Engineer: The target is a type II bacterial toxin-antitoxin system ParE-like toxin domain-containing protein.

Target sequence: MTRIAEVIQAPVFEKQKKKLHKQDIKNLDTAVRTIINNPVAGDMKKGDLQGIRVYKYKSNDRQILLAYKVSDSTLFLYAFGSHENFYRDLKKYLQK

Starting minibinder sequence: EDFFVLIYSPGKEDKPGYTIWTVVPISEKEFKELFNLAKEYAKKPSPELKKKLRDILKRVSGGDEARAFLISSNDVPIEIDLQ

Structure prediction before any mutation:
Amino acid sequence: MTRIAEVIQAPVFEKQKKKLHKQDIKNLDTAVRTIINNPVAGDMKKGDLQGIRVYKYKSNDRQILLAYKVSDSTLFLYAFGSHENFYRDLKKYLQK
Amino acid sequence: EDFFVLIYSPGKEDKPGYTIWTVVPISEKEFKELFNLAKEYAKKPSPELKKKLRDILKRVSGGDEARAFLISSNDVPIEIDLQ
Repeated sequence: MTRIAEVIQAPVFEKQKKKLHKQDIKNLDTAVRTIINNPVAGDMKKGDLQGIRVYKYKSNDRQILLAYKVSDSTLFLYAFGSHENFYRDLKKYLQK
Repeated sequence: EDFFVLIYSPGKEDKPGYTIWTVVPISEKEFKELFNLAKEYAKKPSPELKKKLRDILKRVSGGDEARAFLISSNDVPIEIDLQ
């Protein structure tokens, strides 16, 4: 199938990554590697988030949600978080 | 398992504030070589290690990019910044 040829990180994603401790960065980057090797790993979202997938992974006993989109061979990394309000915050970000 | 390196792609201005990486497939041998040298360079930078890393990155990507990111399923991720 389509292999990822390009990864694009949104400014929000990069800012969030800078706040992480070393082990959390490792787990995030491992999740990104998993998505590059299997772009359909995350659940496809509907409605206001149509086209967005969310991959769930554990980091330090917490569930992390990573929002991304695949268009052609490009992987767009939008945001991640462990908050229950993750989807509401993501919708607000993408609408602007 | 697939092996690749992320090569920084400067100069794309249609997405301000975004960071763009080109995904370059490489062999396991190339990945191990890059990973080992990148770990050594991170601990003790030297002109010799810098040249070795630049030469490998040029060989695998065909370009002159000096910034790359290595991730594996088993090890701590490593950013290579030779700028």

All structures and binding outcomes here are computed predictions, not experimental measurements.

What does the binder substitution Ile71 to Leu do?

Analyst: By the model, it leaves the chance of binding about the same. This loop residue keeps packing against target Asp29 and Arg33 and adds Val32, but loses its backbone hydrogen bond to Arg33. Binder Tyr18 also leaves target Gln9. Gains and losses may cancel, and Ile71 stays.

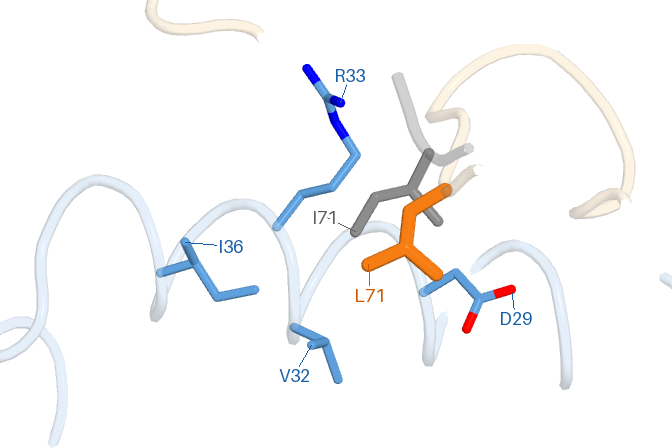
Ile71 to Leu near target Asp29, Val32 and Arg33, with the old side chain gray, the new one orange and target residues blue. Here and below, any dashes link polar atoms that lie close in one sampled model; the description keeps to bonds found in a majority of the models.

Engineer: What about Lys12 to Tyr in the binder?

Analyst: That design is far less likely to bind, by the model, and has no reliable pose. Lys12, in a loop, only grazes target Glu6. Losing a positive charge near that acid may matter, but so faint a contact hardly explains the drop.

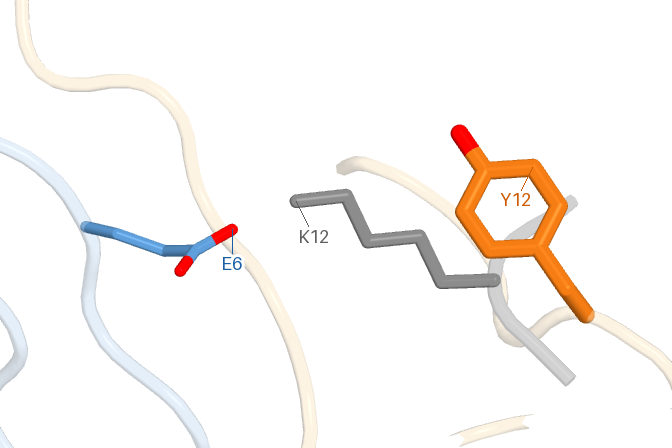
Lys12 to Tyr, overlaid on the earlier pose beside target Glu6.

Engineer: And binder Trp21 to Leu?

Analyst: The model makes binding much less likely and cannot place the binder with confidence. Trp21 lies in the binder's second strand, hydrogen bonding backbone to backbone with target Val7 and packing on Gln9. Leucine may lack the broad, flat surface that supports this strand pairing.

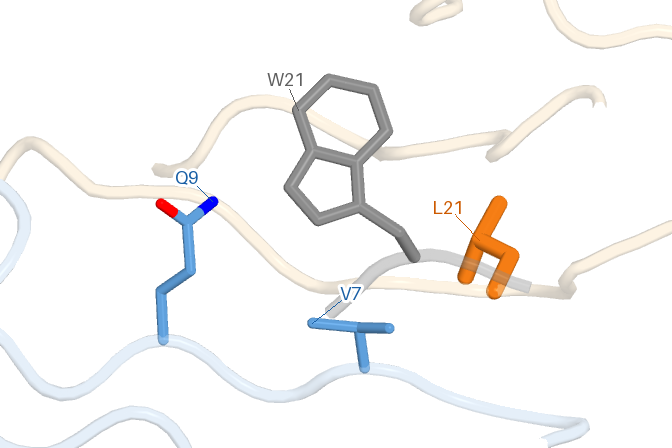
Trp21 to Leu, overlaid on the earlier pose near target Val7 and Gln9.

Engineer: How do Ile20 to Phe and Pro77 to Gly fare together?

Analyst: The pair is more likely to bind, by the model, and gives the best design so far. On the second strand, Ile20 packs on target Glu6 and Ile8, whereas Phe20 rests on Ile8 alone. In a loop, Gly77 trades proline's packing on target Lys26 and Asp29 for a backbone hydrogen bond to Asp29, plausibly using the amide hydrogen that proline lacks.

Binder Trp21, Ile71 and Val76 also gain packing on target Val7, Val32 and Lys26, respectively. Both substitutions carry forward, though neither can be credited alone.

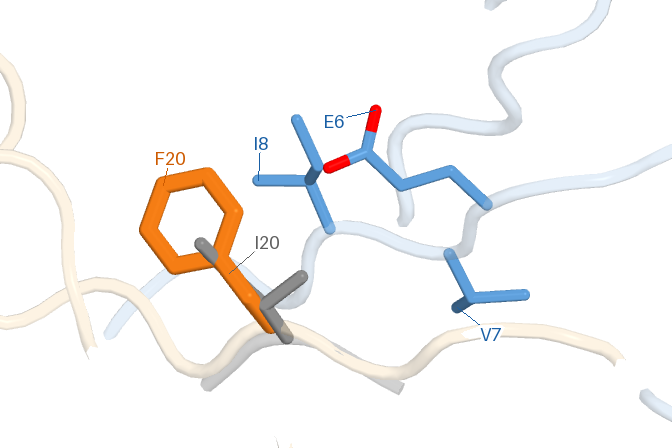
Ile20 to Phe beside target Glu6, Val7 and Ile8.

Engineer: On that design, what happens with Trp21 to Phe?

Analyst: Binding becomes more likely in the model, so this is now the best design so far. Both residues pack on target Val7 and hydrogen bond to its backbone, so the contacts don't explain the gain. Given the leucine result, a compact aromatic ring may fit best.

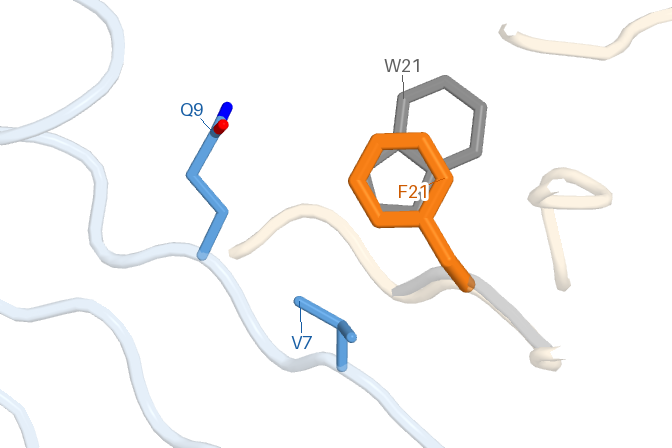
Trp21 to Phe near target Val7 and Gln9.

Engineer: What does Gly77 to Ala do?

Analyst: It makes the design far less likely to bind, by the model. Packing on target Asp29 replaces the backbone hydrogen bond to it, and binder Ile71 loses target Val32, although binder Tyr18 gains a hydrogen bond to target Tyr93. Even a methyl group may hinder the loop's close approach, so Gly77 stays.

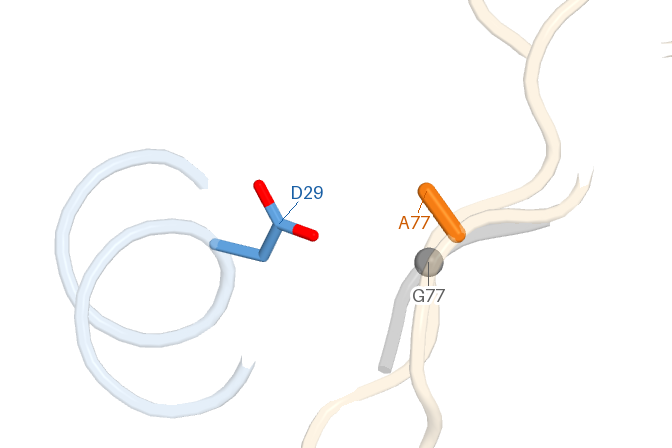
Gly77 to Ala beside target Asp29.

Engineer: What about Phe4 to His with Phe21 to Tyr?

Analyst: The model rates this design much less likely to bind. Phe4, on the binder's first strand, packs on target Arg33 and Ile36, while the smaller, more polar histidine keeps only Ile36. Tyr21 retains the contacts with target Val7 and adds Gln9. The lost Arg33 packing is a plausible cause, but either substitution could be responsible.

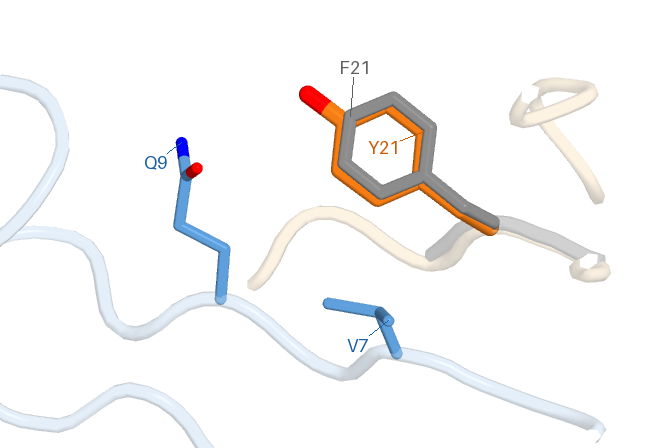
Phe21 to Tyr near target Val7 and Gln9.

Engineer: And Thr22 to Tyr?

Analyst: Predicted binding is far less likely. Thr22, on the second strand, just brushes target Ala5, and tyrosine finds no lasting partner. The pose shifts, and binder Ile71 loses target Val32. Threonine favors strands, so it may help more by shaping the binder than by touching the target.

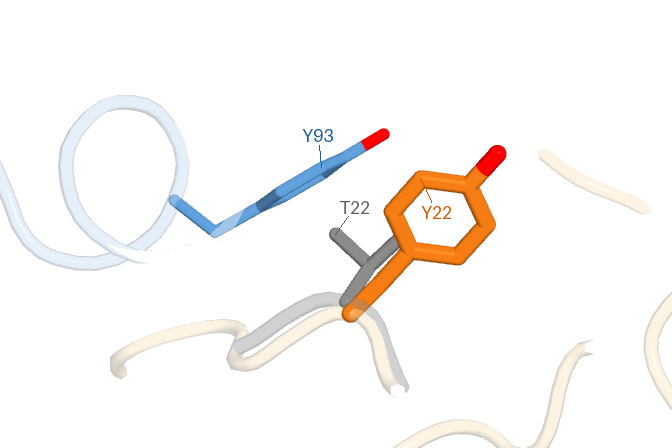
Thr22 to Tyr, with the old binder overlaid on the new pose and target Tyr93 shown.

Engineer: How does Pro16 to Gly with Val76 to Asp turn out?

Analyst: By the model, that design is much less likely to bind. Either residue at loop position 16 only skims target Pro11. Val76 packs on target Lys22 and Lys26, but aspartate keeps just Lys22 and forms no salt bridge with either.

A new salt bridge from binder Lys12 to target Glu6 and a hydrogen bond from binder Tyr18 to target Tyr93 don't compensate. Lost nonpolar packing or a looser loop could be the cause.

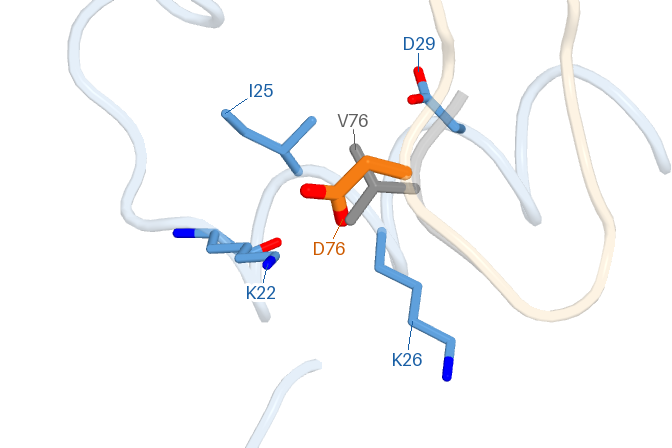
Val76 to Asp near target Lys22, Ile25, Lys26 and Asp29.

Engineer: What do Asp2 to Tyr and Thr22 to Lys do together?

Analyst: They leave binding far less likely in the model, with no dependable pose. Asp2, in a loop, forms a salt bridge with target Arg3 and a backbone hydrogen bond to target Arg33. Tyrosine cannot keep that charge pairing, but replacing Thr22 is already costly in the Tyr22 design, so the blame can't be assigned.

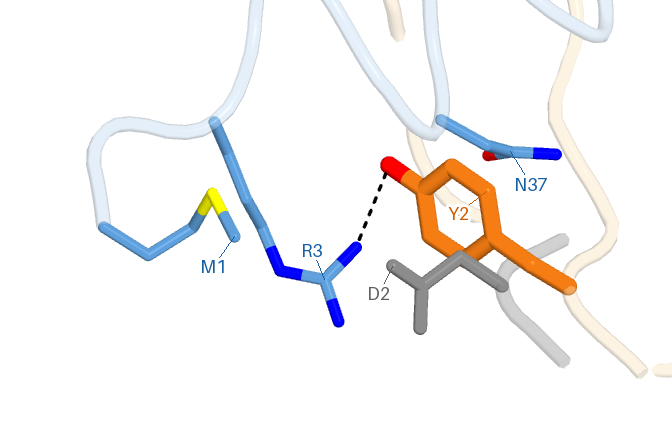
Asp2 to Tyr near target Met1, Arg3 and Asn37.

Engineer: And Tyr18 to Glu with Phe69 to Leu?

Analyst: The model finds this pair much less likely to bind and settles on no clear pose. Tyr18, in a loop, covers target Ile8, Ala10 and Pro11, a nonpolar patch that probably suits glutamate poorly. Phe69, on the third strand, only grazes target Lys17 and Asp29, though it may support the fold. Their effects aren't separated.

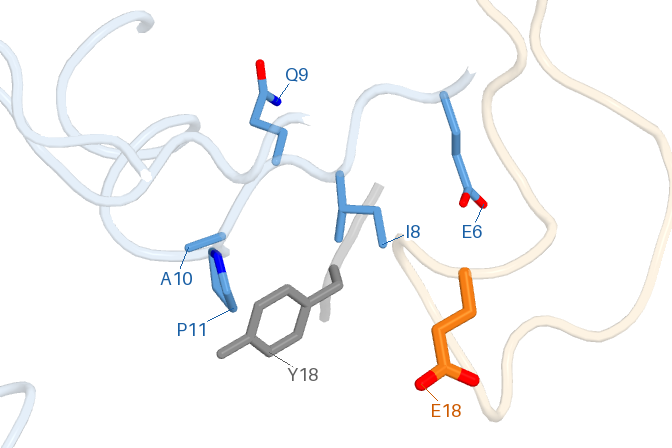
Tyr18 to Glu, overlaid on the earlier pose near target Ile8, Ala10 and Pro11.

Engineer: What happens with Ser73 to Tyr?

Analyst: The predicted chance of binding falls sharply. Ser73, in a loop, lightly touches target Thr30 and Arg33. Tyrosine holds no stable contact, and binder Ile71 loses its packing on target Asp29, Val32 and Arg33, suggesting that the bulky ring displaces the loop.

Binder Phe21 gains target Gln9, and binder Glu79 forms a salt bridge with target Lys17 but comes near the like charge of target Asp29. Ser73 stays.

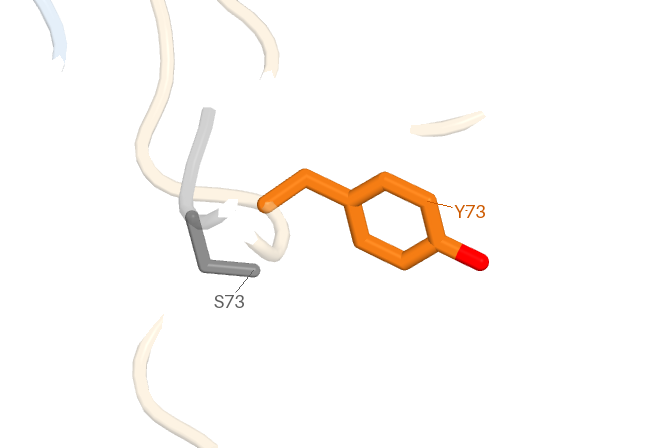
Ser73 to Tyr, with the old binder overlaid on the new pose and no target residue close enough to draw.

Engineer: How about Pro16 to Phe with Ser73 to Leu?

Analyst: This design is far less likely to bind, by the model, and its placement is uncertain. Both original residues make only glancing contact, Pro16 with target Pro11 and Ser73 with target Thr30 and Arg33. Crowding at 73 would fit the tyrosine result, but losing proline's rigidity could also count.

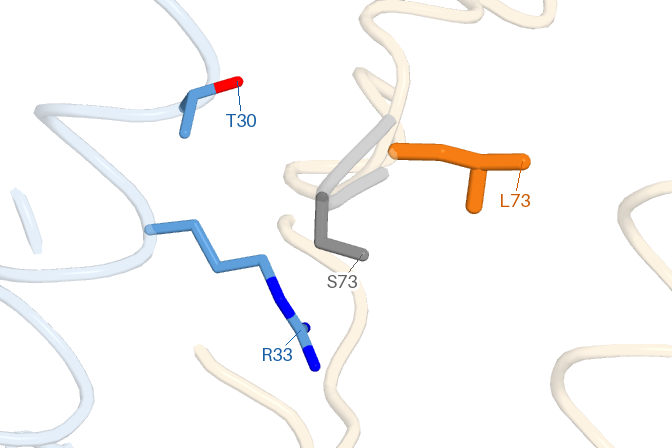
Ser73 to Leu, overlaid on the earlier pose near target Thr30 and Arg33.

Engineer: What does Phe4 to Asp do?

Analyst: Binding is much less likely by the model, which yields no trustworthy pose. Although aspartate could in principle pair with target Arg33, the site seems to need a ring lying against that arginine and target Ile36. The histidine design is consistent with this.

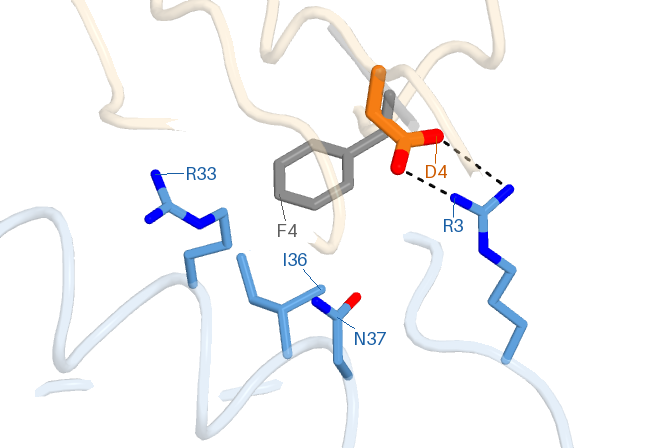
Phe4 to Asp near target Arg3, Arg33, Ile36 and Asn37.

Engineer: And Ile71 to Trp with Ser73 to Thr?

Analyst: Together they are far less likely to bind in the model, and no convincing pose emerges. Ile71 fits against target Asp29, Val32 and Arg33, with Ser73 at the edge of that patch. Since leucine is tolerated at 71, tryptophan may simply be too big, though threonine could also crowd the loop.

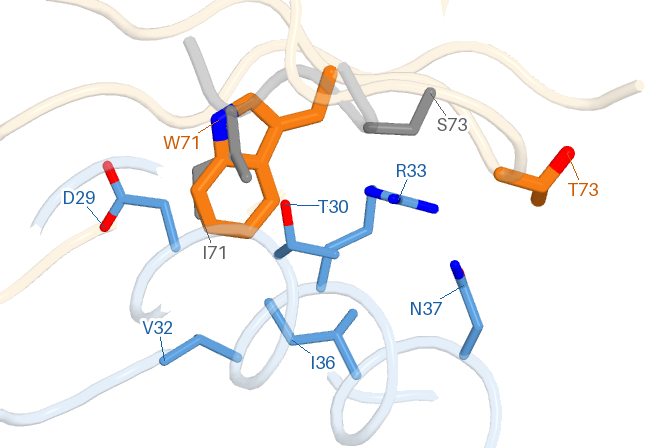
Ile71 to Trp and Ser73 to Thr near target Asp29, Thr30, Val32 and Arg33.

Engineer: What about Asp2 to Phe?

Analyst: By the model it is more likely to bind, and it becomes the best design so far. The salt bridge to target Arg3 and backbone hydrogen bond to target Arg33 give way to packing on target Arg3, Ile36 and Asn37 and a backbone hydrogen bond to Asn37. Binder Glu1 and Val76 gain packing on target Asn37 and Ile25, respectively.

Covering this surface appears to be worth more than the charge pair. That hints that the Tyr2 design suffers from its Lys22, although tyrosine's hydroxyl could matter too.

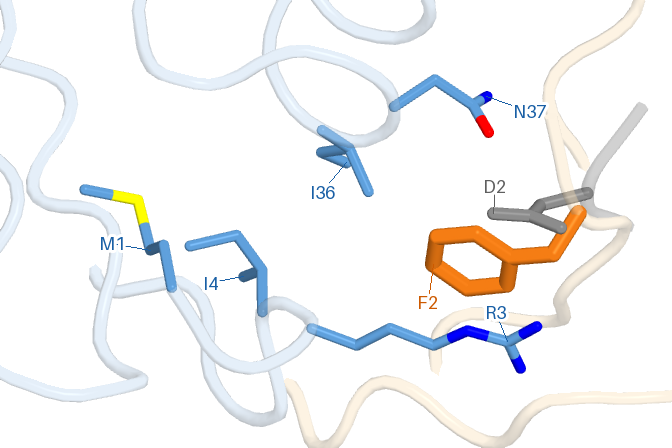
Asp2 to Phe near target Arg3, Ile36 and Asn37.

Engineer: How do Pro10 to Val and Lys15 to Pro fare?

Analyst: The model judges the design much less likely to bind, with no well-defined pose. Neither original loop residue holds a lasting target contact, so the contacts offer no explanation. Removing one proline and adding another may reshape the loop leading into the second strand.

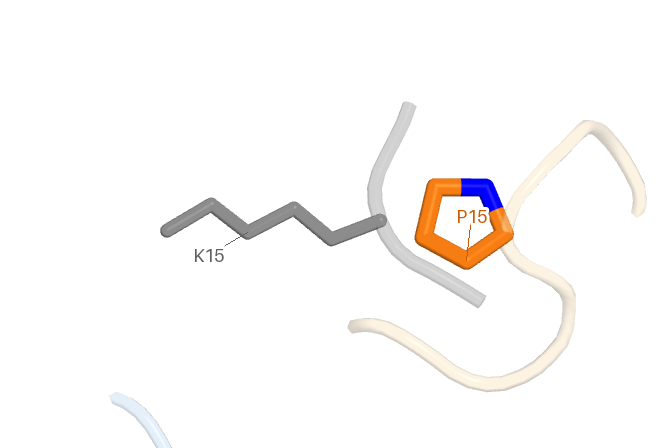
Lys15 to Pro, overlaid on the earlier pose with no target residue close enough to draw.

Engineer: Which design is best overall?

Analyst: The one carrying Asp2 to Phe, Ile20 to Phe, Trp21 to Phe and Pro77 to Gly. By the model, it is far more likely to bind than the start, and its interface is confidently predicted.

Final sequence: EFFFVLIYSPGKEDKPGYTFFTVVPISEKEFKELFNLAKEYAKKPSPELKKKLRDILKRVSGGDEARAFLISSNDVGIEIDLQ

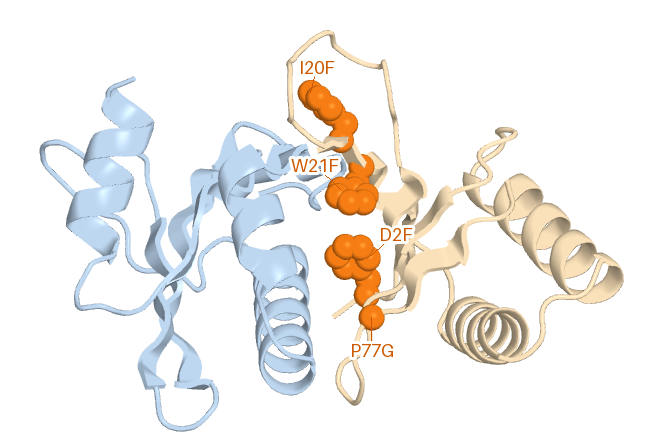
The whole final complex, with the target pale blue, the binder pale orange and side chains that differ from the start as orange spheres.

Engineer: So what does this target want from a binder?

Analyst: The predictions favor strand pairing, with binder Thr19, Phe21 and Val23 hydrogen bonding to the backbone of target Gln9, Val7 and Ala5, and Thr19 also reaching target Glu14. Aromatic rings at binder positions 18, 20 and 21 cover the nonpolar residues from target Val7 to Pro11.

Along the target's helices, they favor phenylalanines at binder positions 2 and 4 around Ile36, a medium aliphatic side chain at 71 against Val32 and Arg33, and valine at 76 against Lys22, Ile25 and Lys26. Glycine at 77 lets the backbone bond to target Asp29.

They argue against aspartate at binder position 4, leucine at 21, bulk at 22 or 73, and even a small side chain at 77. Acids at 18 and 76 are suspect too, though they appear only in paired substitutions. Binder residues with little target contact, such as Lys12, are not necessarily free to change.